User: How does this nanobody sit on its target, bacterial sarcosine oxidase subunit gamma?

Target: MVMNNLKTNFQPIFASTFESLTNEDGYLINQKDLSCYELNDKAIAILRTSKDAKENNRIALNEFGFELPTALSITMGNDNLSCLWISPDEFWIVHSQFQRDLLWKRKDNLPDTMSLVDNSAAYGTLIFKGGKANELLSRWMSYDLNAKLTIGKVASTTFGKAPIIIYQEKKNELTMLVRHSFSHYVAALLVDSAKRL

Starting design: QVQLVESGGGLVQPRGSLRLSCAASGFTVDSFVMSWYRQAPGKEREMVSTIFASVGFINYSDSVKGRFTISRDNAKNTVYLHMNSLKPEDTAVYYCNAESPDLDPWGQGTQVTVSS

Predicted starting complex, target first:
Amino acid sequence: MVMNNLKTNFQPIFASTFESLTNEDGYLINQKDLSCYELNDKAIAILRTSKDAKENNRIALNEFGFELPTALSITMGNDNLSCLWISPDEFWIVHSQFQRDLLWKRKDNLPDTMSLVDNSAAYGTLIFKGGKANELLSRWMSYDLNAKLTIGKVASTTFGKAPIIIYQEKKNELTMLVRHSFSHYVAALLVDSAKRL
Amino acid sequence: QVQLVESGGGLVQPRGSLRLSCAASGFTVDSFVMSWYRQAPGKEREMVSTIFASVGFINYSDSVKGRFTISRDNAKNTVYLHMNSLKPEDTAVYYCNAESPDLDPWGQGTQVTVSS
Repeated sequence: MVMNNLKTNFQPIFASTFESLTNEDGYLINQKDLSCYELNDKAIAILRTSKDAKENNRIALNEFGFELPTALSITMGNDNLSCLWISPDEFWIVHSQFQRDLLWKRKDNLPDTMSLVDNSAAYGTLIFKGGKANELLSRWMSYDLNAKLTIGKVASTTFGKAPIIIYQEKKNELTMLVRHSFSHYVAALLVDSAKRL
Repeated sequence: QVQLVESGGGLVQPRGSLRLSCAASGFTVDSFVMSWYRQAPGKEREMVSTIFASVGFINYSDSVKGRFTISRDNAKNTVYLHMNSLKPEDTAVYYCNAESPDLDPWGQGTQVTVSS
């Protein structure tokens, strides 16, 4: 069963956690003006660099074909690739699992001041849609989503007690990265909080 | 003015049982995320069990699954941790925590000691 093997190899962290809390389509939340579901086709590469932003950007353009983002921003590439600014010397490349081999082929061309590490298995990816998404999330965050998380922005913050990364690639859609060790907590908190909206 | 008071800790033999209580005031236990945490000497505080307010979802750490049960009594505004099949590694100070968007109060802790 080729499709079962592919799903097994790309099984999302939240799918096994959510079985008692989700419908058959994998939605954690699906109600008026608010939905949340897991993406199951994303991979994460962590790029560590020197602090020389101009040199890093030149290398990234040459090797990956995209610019590194400035502080608190993302760079959006072709084929649903996003590069997230985490710190002056740390960037997360969120990309399709099917592009993974192409990205790793470029690793050998990186200078000694850079490293690329696969972090795909440690995080799950949640998509939030709808006009109540900011209201739901803001209740459990000190970070001001409405004021600060516009298209092209990223934040490393907390959701309740869980550390998360949240960013916006396009209008009315938020993406959250959650460490799998917090997946039960985040899922239960989201479902419980949505019922109180 | 939100308070949590733990009680029921003590010395217990291995394979024994103990019930911890967390009495809450200033809020109702069914409106907060209620948790038990523990901290053994020299270790970080770790989650033991959580009961989520409206959905009733309960989470346990792997180390206590099948042995511990969290429950709440809304009439007494109290959360319990029923501990069975106790082991020496369960020895710790146990803390009650209540969590809402604005508040994260902790109790003072109650000592549980499991020794032969």

Expert: Its CDR2 lies against a helical surface, with Phe52, Val55 and Phe57 packing and Ser54 hydrogen-bonding to target Asp192. In CDR3, Glu99 and Pro101 rest on target Trp140, while Asn97, Glu99 and Asp104 make polar contacts with target Lys161. Numbering runs sequentially along each chain. Every structure and binding effect here is computed, not measured.

User: Binder Ser31, in CDR1, only grazes target Arg196. Would the S31D variant bind better or worse than the start?

Expert: Neither; predicted binding is about the same, so the start remains the current lead. Asp31 brushes target Arg139 and Arg196 without forming a salt bridge, which may be why the charge adds little in this variant.

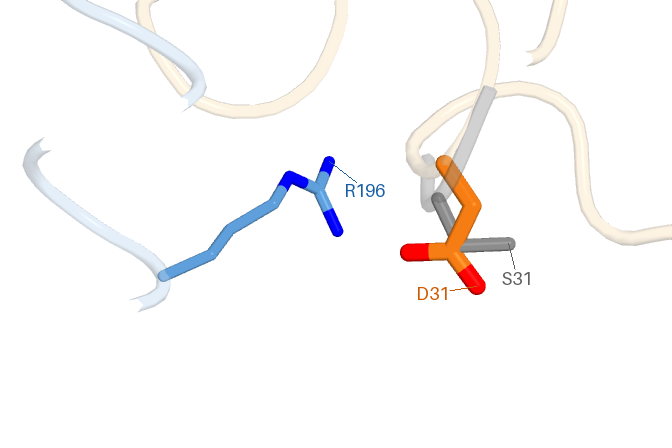
S31D beside target Arg196, with the old side chain gray, the new one orange and the target blue. In every panel, a dashed line is a polar contact in that particular model; a bond that most other predictions lack is treated as absent in the text.

User: Binder Val33, also in CDR1, lightly touches target Trp140 and Leu189. Does V33F leave affinity intact?

Expert: No, predicted affinity drops sharply. No reliable pose emerges, so it is only a guess that the ring is hard to accommodate in this design.

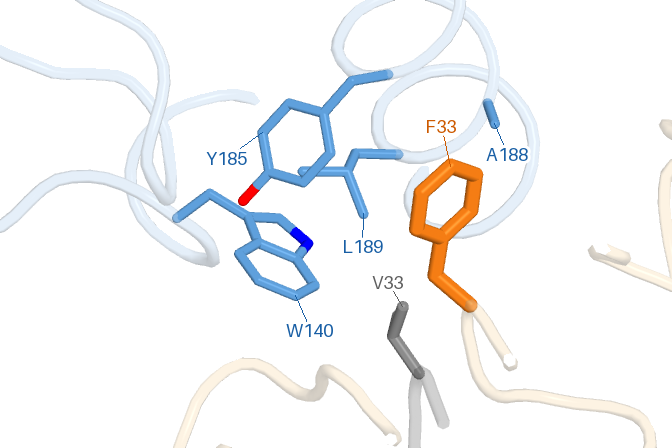
V33F with target Trp140, Tyr185, Ala188 and Leu189.

User: Binder Phe52 packs against target Tyr185, Ala188 and Leu189. Does F52L leave binding unchanged?

Expert: No, predicted binding goes up, and this becomes the current lead. Leu52 rests on target Ala188 and Asp192. Binder Ser54 and Val55 lose their backbone hydrogen bonds to target Asp192, and Ser54 gains one to target Lys195. The smaller hydrophobic side chain seems to let CDR2 settle differently along the helix.

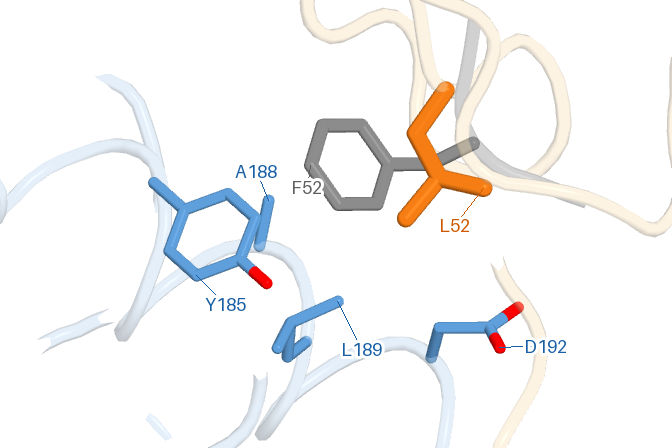
F52L with target Tyr185, Ala188, Leu189 and Asp192.

User: Binder Ser54 now hydrogen-bonds to target Asp192, besides that backbone bond to Lys195. Would S54K bind better or worse than the current lead?

Expert: Far worse, by prediction, and with no dependable placement. A long lysine probably cannot reproduce serine's close hydrogen bond, even though its charge complements the aspartate.

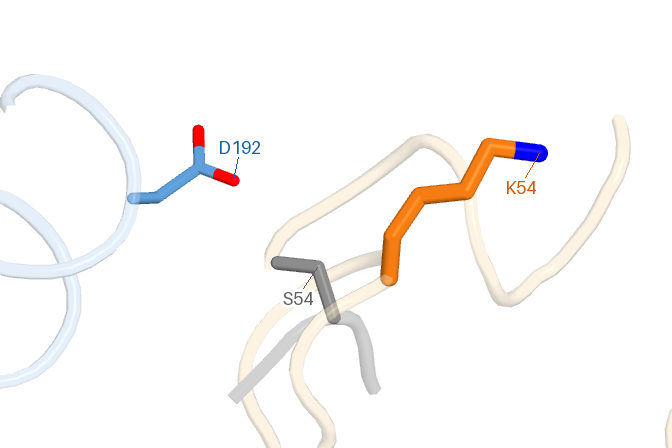
S54K beside target Asp192.

User: Binder Phe32, in CDR1, has no lasting target contact. Does F32Y leave affinity intact?

Expert: Yes, predicted affinity is intact. Tyr32 makes no steady contact either, so its hydroxyl apparently finds no partner on the target. The current lead keeps Phe32.

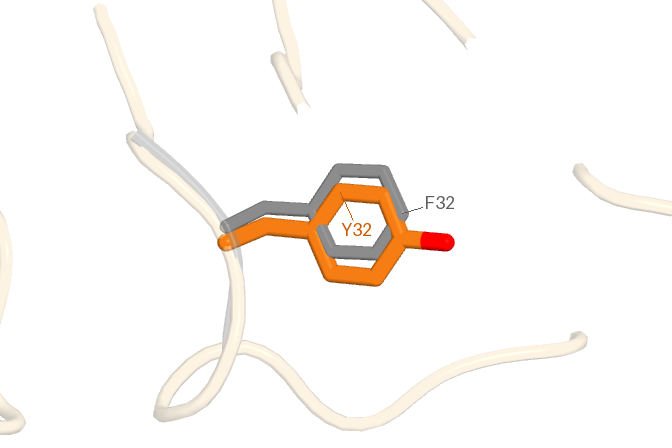
F32Y, with no target residue near enough to draw.

User: Binder Phe57 lies against target His184, Tyr185 and Ala188. Does F57L leave binding unchanged?

Expert: No, predicted binding goes down. Leu57 touches target Leu21 and Ala188 but gives up His184 and Tyr185. Losing that aromatic packing seems to outweigh gains elsewhere, including a salt bridge from binder Glu99 to target Lys161.

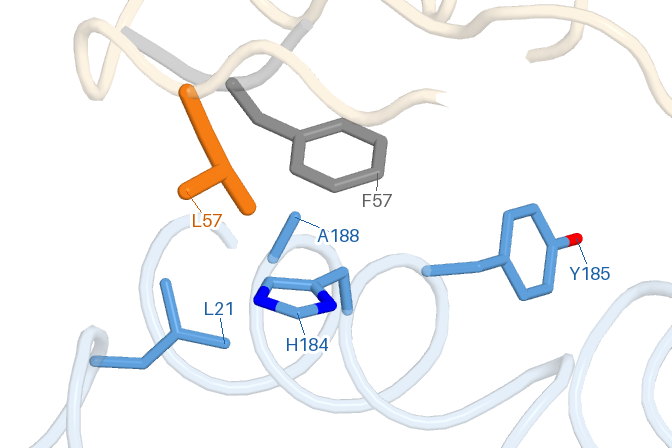
F57L with target Leu21, His184, Tyr185 and Ala188.

User: Would F57S, replacing the same ring on that patch, bind better or worse than the current lead?

Expert: Much worse in the prediction, which yields no trustworthy pose. A small polar residue presumably removes packing that this design depends on.

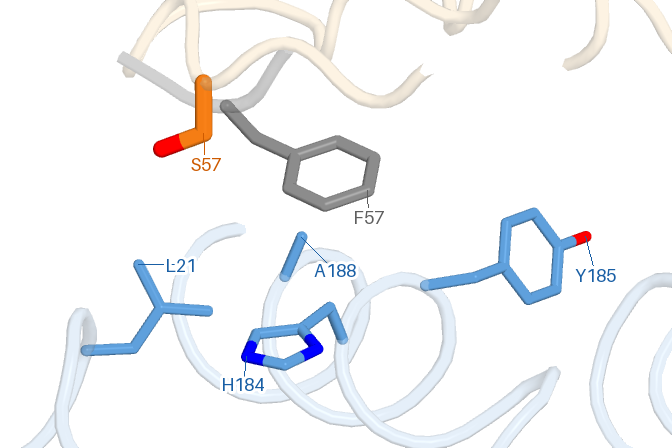
F57S laid onto the earlier design's pose, with target Leu21, His184, Tyr185 and Ala188.

User: Binder Ser31 skims target Arg196, and binder Ser54 bonds to target Asp192 and Lys195. Does S31A/S54R leave affinity intact?

Expert: No, computed affinity drops. Ala31 has no stable contact. Arg54 forms a salt bridge with target Asp192 but also presses against the positive Arg196. Repulsion there is a plausible cost, though neither substitution is tested alone.

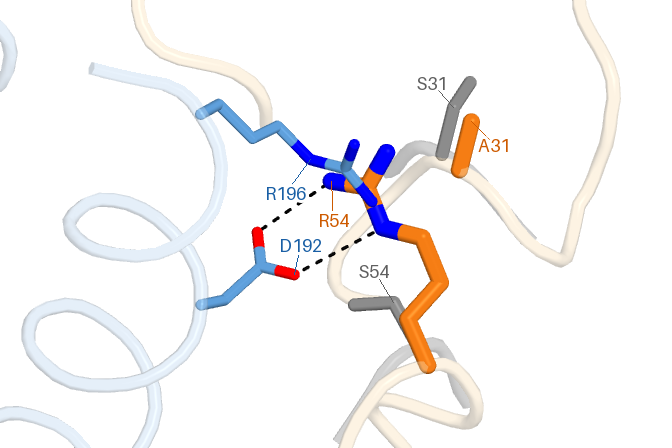
S31A/S54R with target Asp192 and Arg196.

User: Binder Asp104 forms a salt bridge with target Lys161, while binder Ser31 just reaches target Arg196. Does S31E/D104Y leave binding unchanged?

Expert: No, predicted binding falls steeply, and the pose is uncertain. Removing an acidic partner of target Lys161 could explain it, but the effect of Glu31 cannot be separated out.

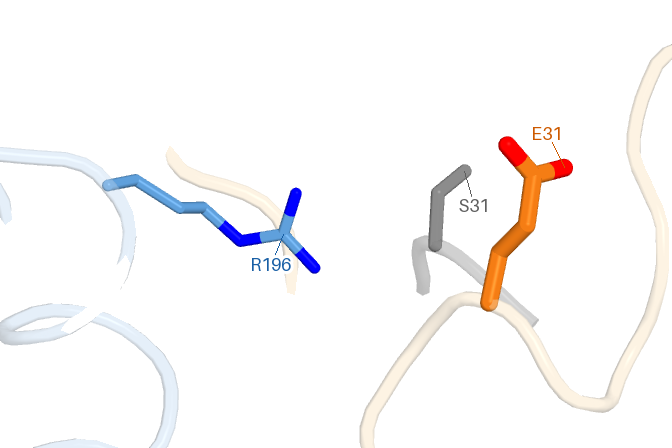
The S31E substitution beside target Arg196.

User: Binder Glu99 packs against target Trp140 and Lys161 and hydrogen-bonds to Tyr185. Would E99L bind better or worse than the current lead?

Expert: It is predicted to bind far worse, with no settled pose. Leucine offers bulk, but its side chain can neither accept the tyrosine's hydrogen bond nor complement the lysine's charge, so the carboxylate probably matters.

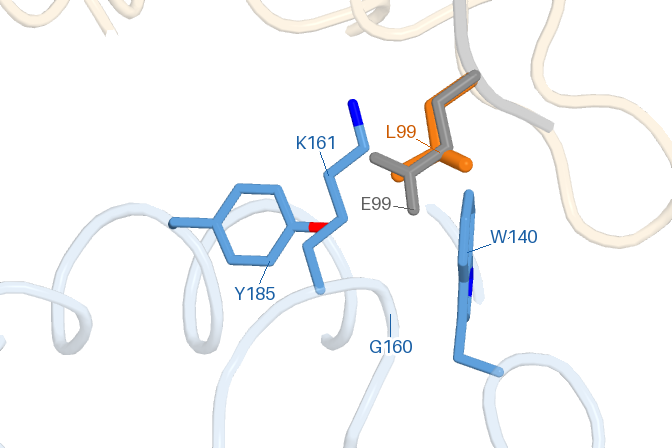
E99L laid onto the earlier design's pose, with target Trp140, Gly160, Lys161 and Tyr185.

User: With Leu52 in place, binder Val33 grazes target Trp140, Tyr185 and Leu189. Does V33F leave affinity intact here?

Expert: No, expected affinity again drops sharply, and the binder cannot be placed reliably. F52L alone apparently does not help it accommodate the ring.

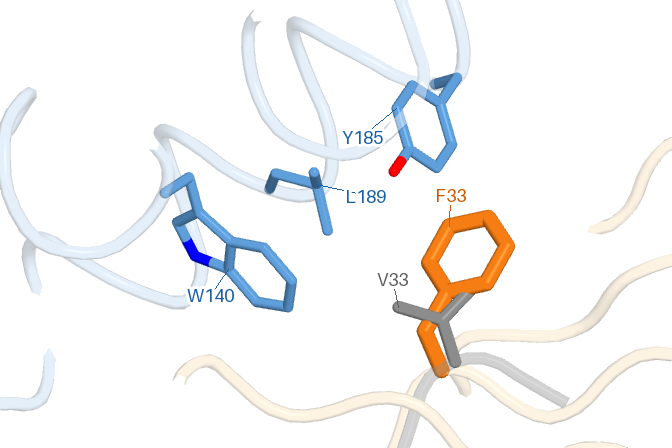
V33F with target Trp140, Tyr185 and Leu189.

User: Binder Ser31 still makes only glancing contact with target Arg196. Does S31D leave binding unchanged on the Leu52 design?

Expert: No, predicted binding goes up, making F52L/S31D the current lead. Asp31 now forms a salt bridge with target Arg196. Since the same substitution is neutral on the start, the altered seating around binder Leu52 probably brings the charges within reach.

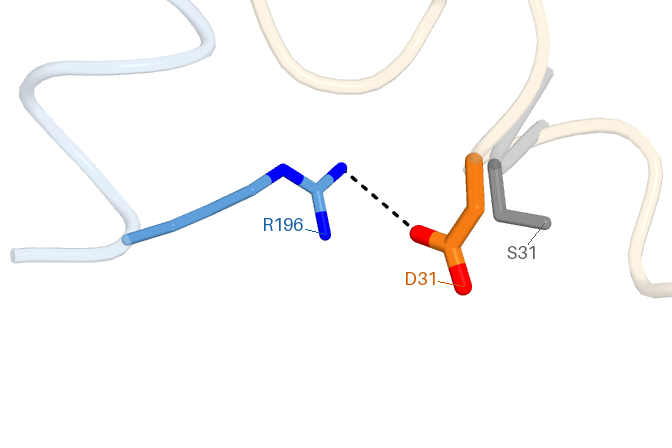
S31D beside target Arg196.

User: Binder Val33 keeps its faint contacts with target Trp140, Tyr185 and Leu189. Would V33F bind better or worse than this lead?

Expert: Worse, as modelled. This time there is a pose, with Phe33 against target Tyr185 and Leu189, and binder Glu99 also packing against Tyr185. These added contacts do not explain the loss.

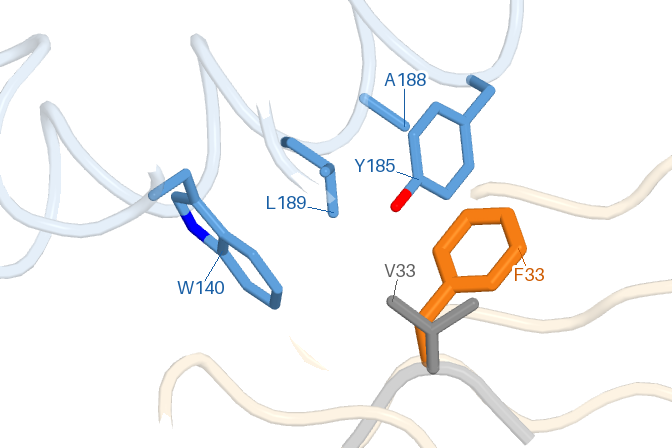
V33F with target Trp140, Tyr185, Ala188 and Leu189.

User: Binder Phe57 now rests on target Thr17, His184 and Ala188, and binder Val33 has those same light contacts. Does V33F/F57A leave affinity intact?

Expert: No, predicted affinity actually increases, and both substitutions join the current lead. Phe33 packs against target Tyr185 and Leu189, while Ala57 only brushes His184 and Ala188. Binder Asn59 gains packing with target His184, and binder Glu99 with target Tyr185.

Since V33F alone hurts, F57A makes the difference in this setting, but it is never tried without Phe33. Perhaps this helix suits one binder ring, at either 33 or 57, while two hinder seating. That would also fit the losses with F57L and F57S, which leave neither ring.

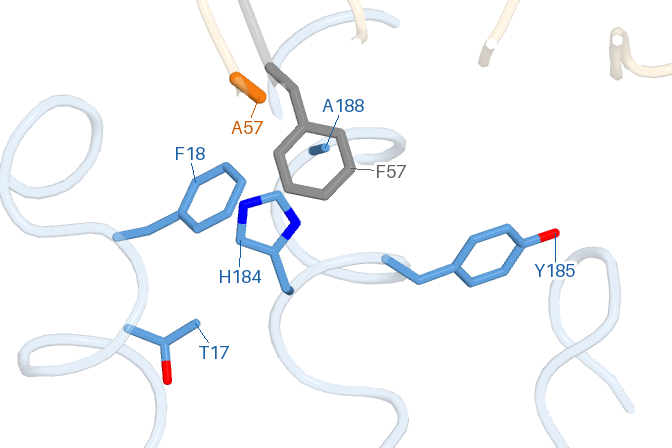
The F57A substitution with target Thr17, Phe18, His184, Tyr185 and Ala188.

User: Binder Leu103, in CDR3, has no persistent target contact. Does L103E leave binding unchanged?

Expert: No, predicted binding goes down a long way. Glu103 has no steady contact either, so the contacts offer no explanation. Another acid in an already acidic loop might disturb its shape.

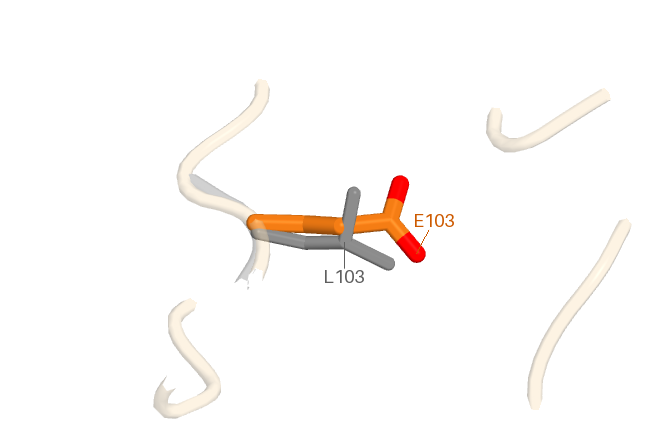
L103E, with no target residue near enough to draw.

User: Binder Ser54 retains its bonds to target Asp192 and Lys195. Would S54K bind better or worse than the current lead now?

Expert: Far worse again, by prediction, and without a credible pose. Together with the arginine variant, this suggests that long, positive side chains fit poorly so near target Lys195 and Arg196.

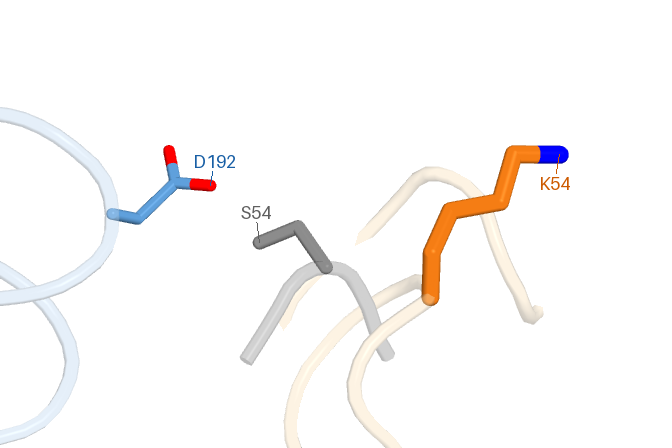
S54K beside target Asp192.

User: Neither binder Phe32 nor Gly56, in CDR2, steadily touches the target. Does F32Y/G56N leave affinity intact?

Expert: Yes, computed affinity holds. Tyr32 and Asn56 also lack lasting contacts, which probably explains the indifference. Neither is carried forward.

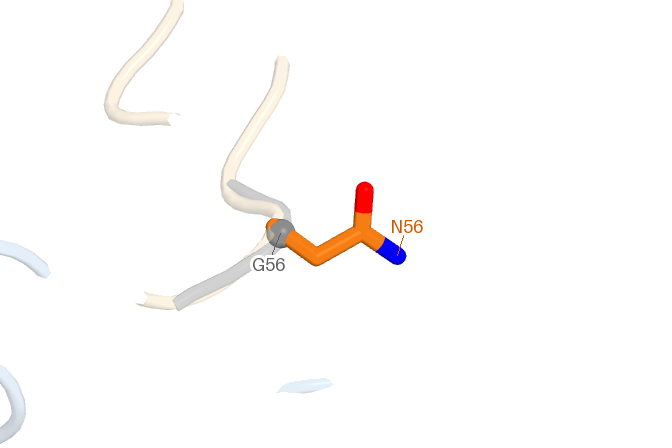
The G56N substitution, with no target residue near enough to draw.

User: Binder Val55 sits against target Val191, Asp192 and Lys195. Does V55I leave binding unchanged?

Expert: Yes, predicted binding is essentially unchanged. Ile55 keeps those contacts and also reaches target Ala188, but valine seems to supply the useful packing already. The current lead keeps Val55.

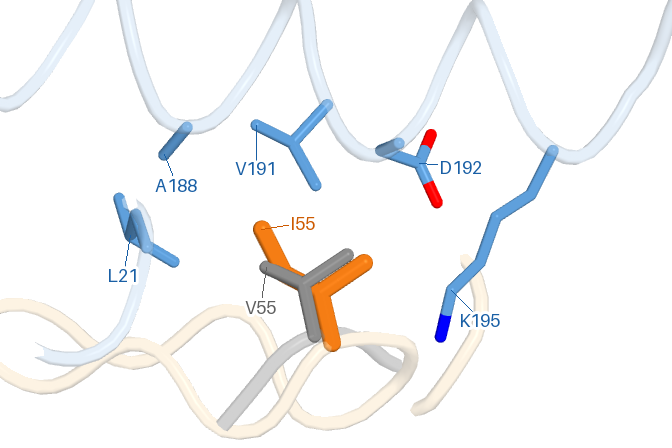
V55I with target Leu21, Ala188, Val191, Asp192 and Lys195.

User: Which design comes out best overall?

Expert: The one carrying S31D/V33F/F52L/F57A. It is predicted to bind far better than the start, and its interface is modelled with confidence.

Final design: QVQLVESGGGLVQPRGSLRLSCAASGFTVDDFFMSWYRQAPGKEREMVSTILASVGAINYSDSVKGRFTISRDNAKNTVYLHMNSLKPEDTAVYYCNAESPDLDPWGQGTQVTVSS

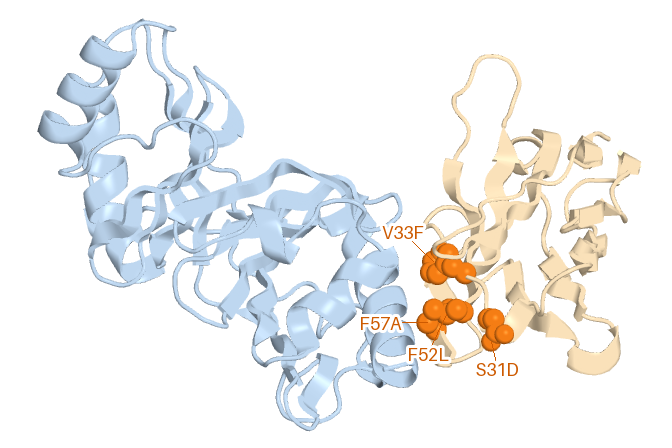
The whole final complex, with the target pale blue, the binder pale orange and side chains that differ from the start as orange spheres.

User: What does this target want from a binder?

Expert: The predictions favor a hydrophobic center flanked by well-placed polar groups. In the center, binder Phe33 covers target Tyr185 and Leu189, paired with a small alanine at 57. Leucine is preferred to phenylalanine at binder position 52, and either valine or isoleucine serves at 55.

On one flank, they favor binder Asp31 for target Arg196, once Leu52 is present, and a compact Ser54 to hydrogen-bond with target Asp192. On the other, they favor keeping binder Glu99 for target Tyr185 and Lys161. Binder Asn97 and Asp104 also engage that lysine, and binder Pro101 rests on target Arg139 and Trp140, though none of these three is tested alone.

They argue against long, positive side chains at binder position 54, removing the CDR3 acids that face target Lys161, and glutamate at 103. Binder positions 33 and 57 are best chosen together, since variants with phenylalanine at both, or at neither, are predicted to bind worse.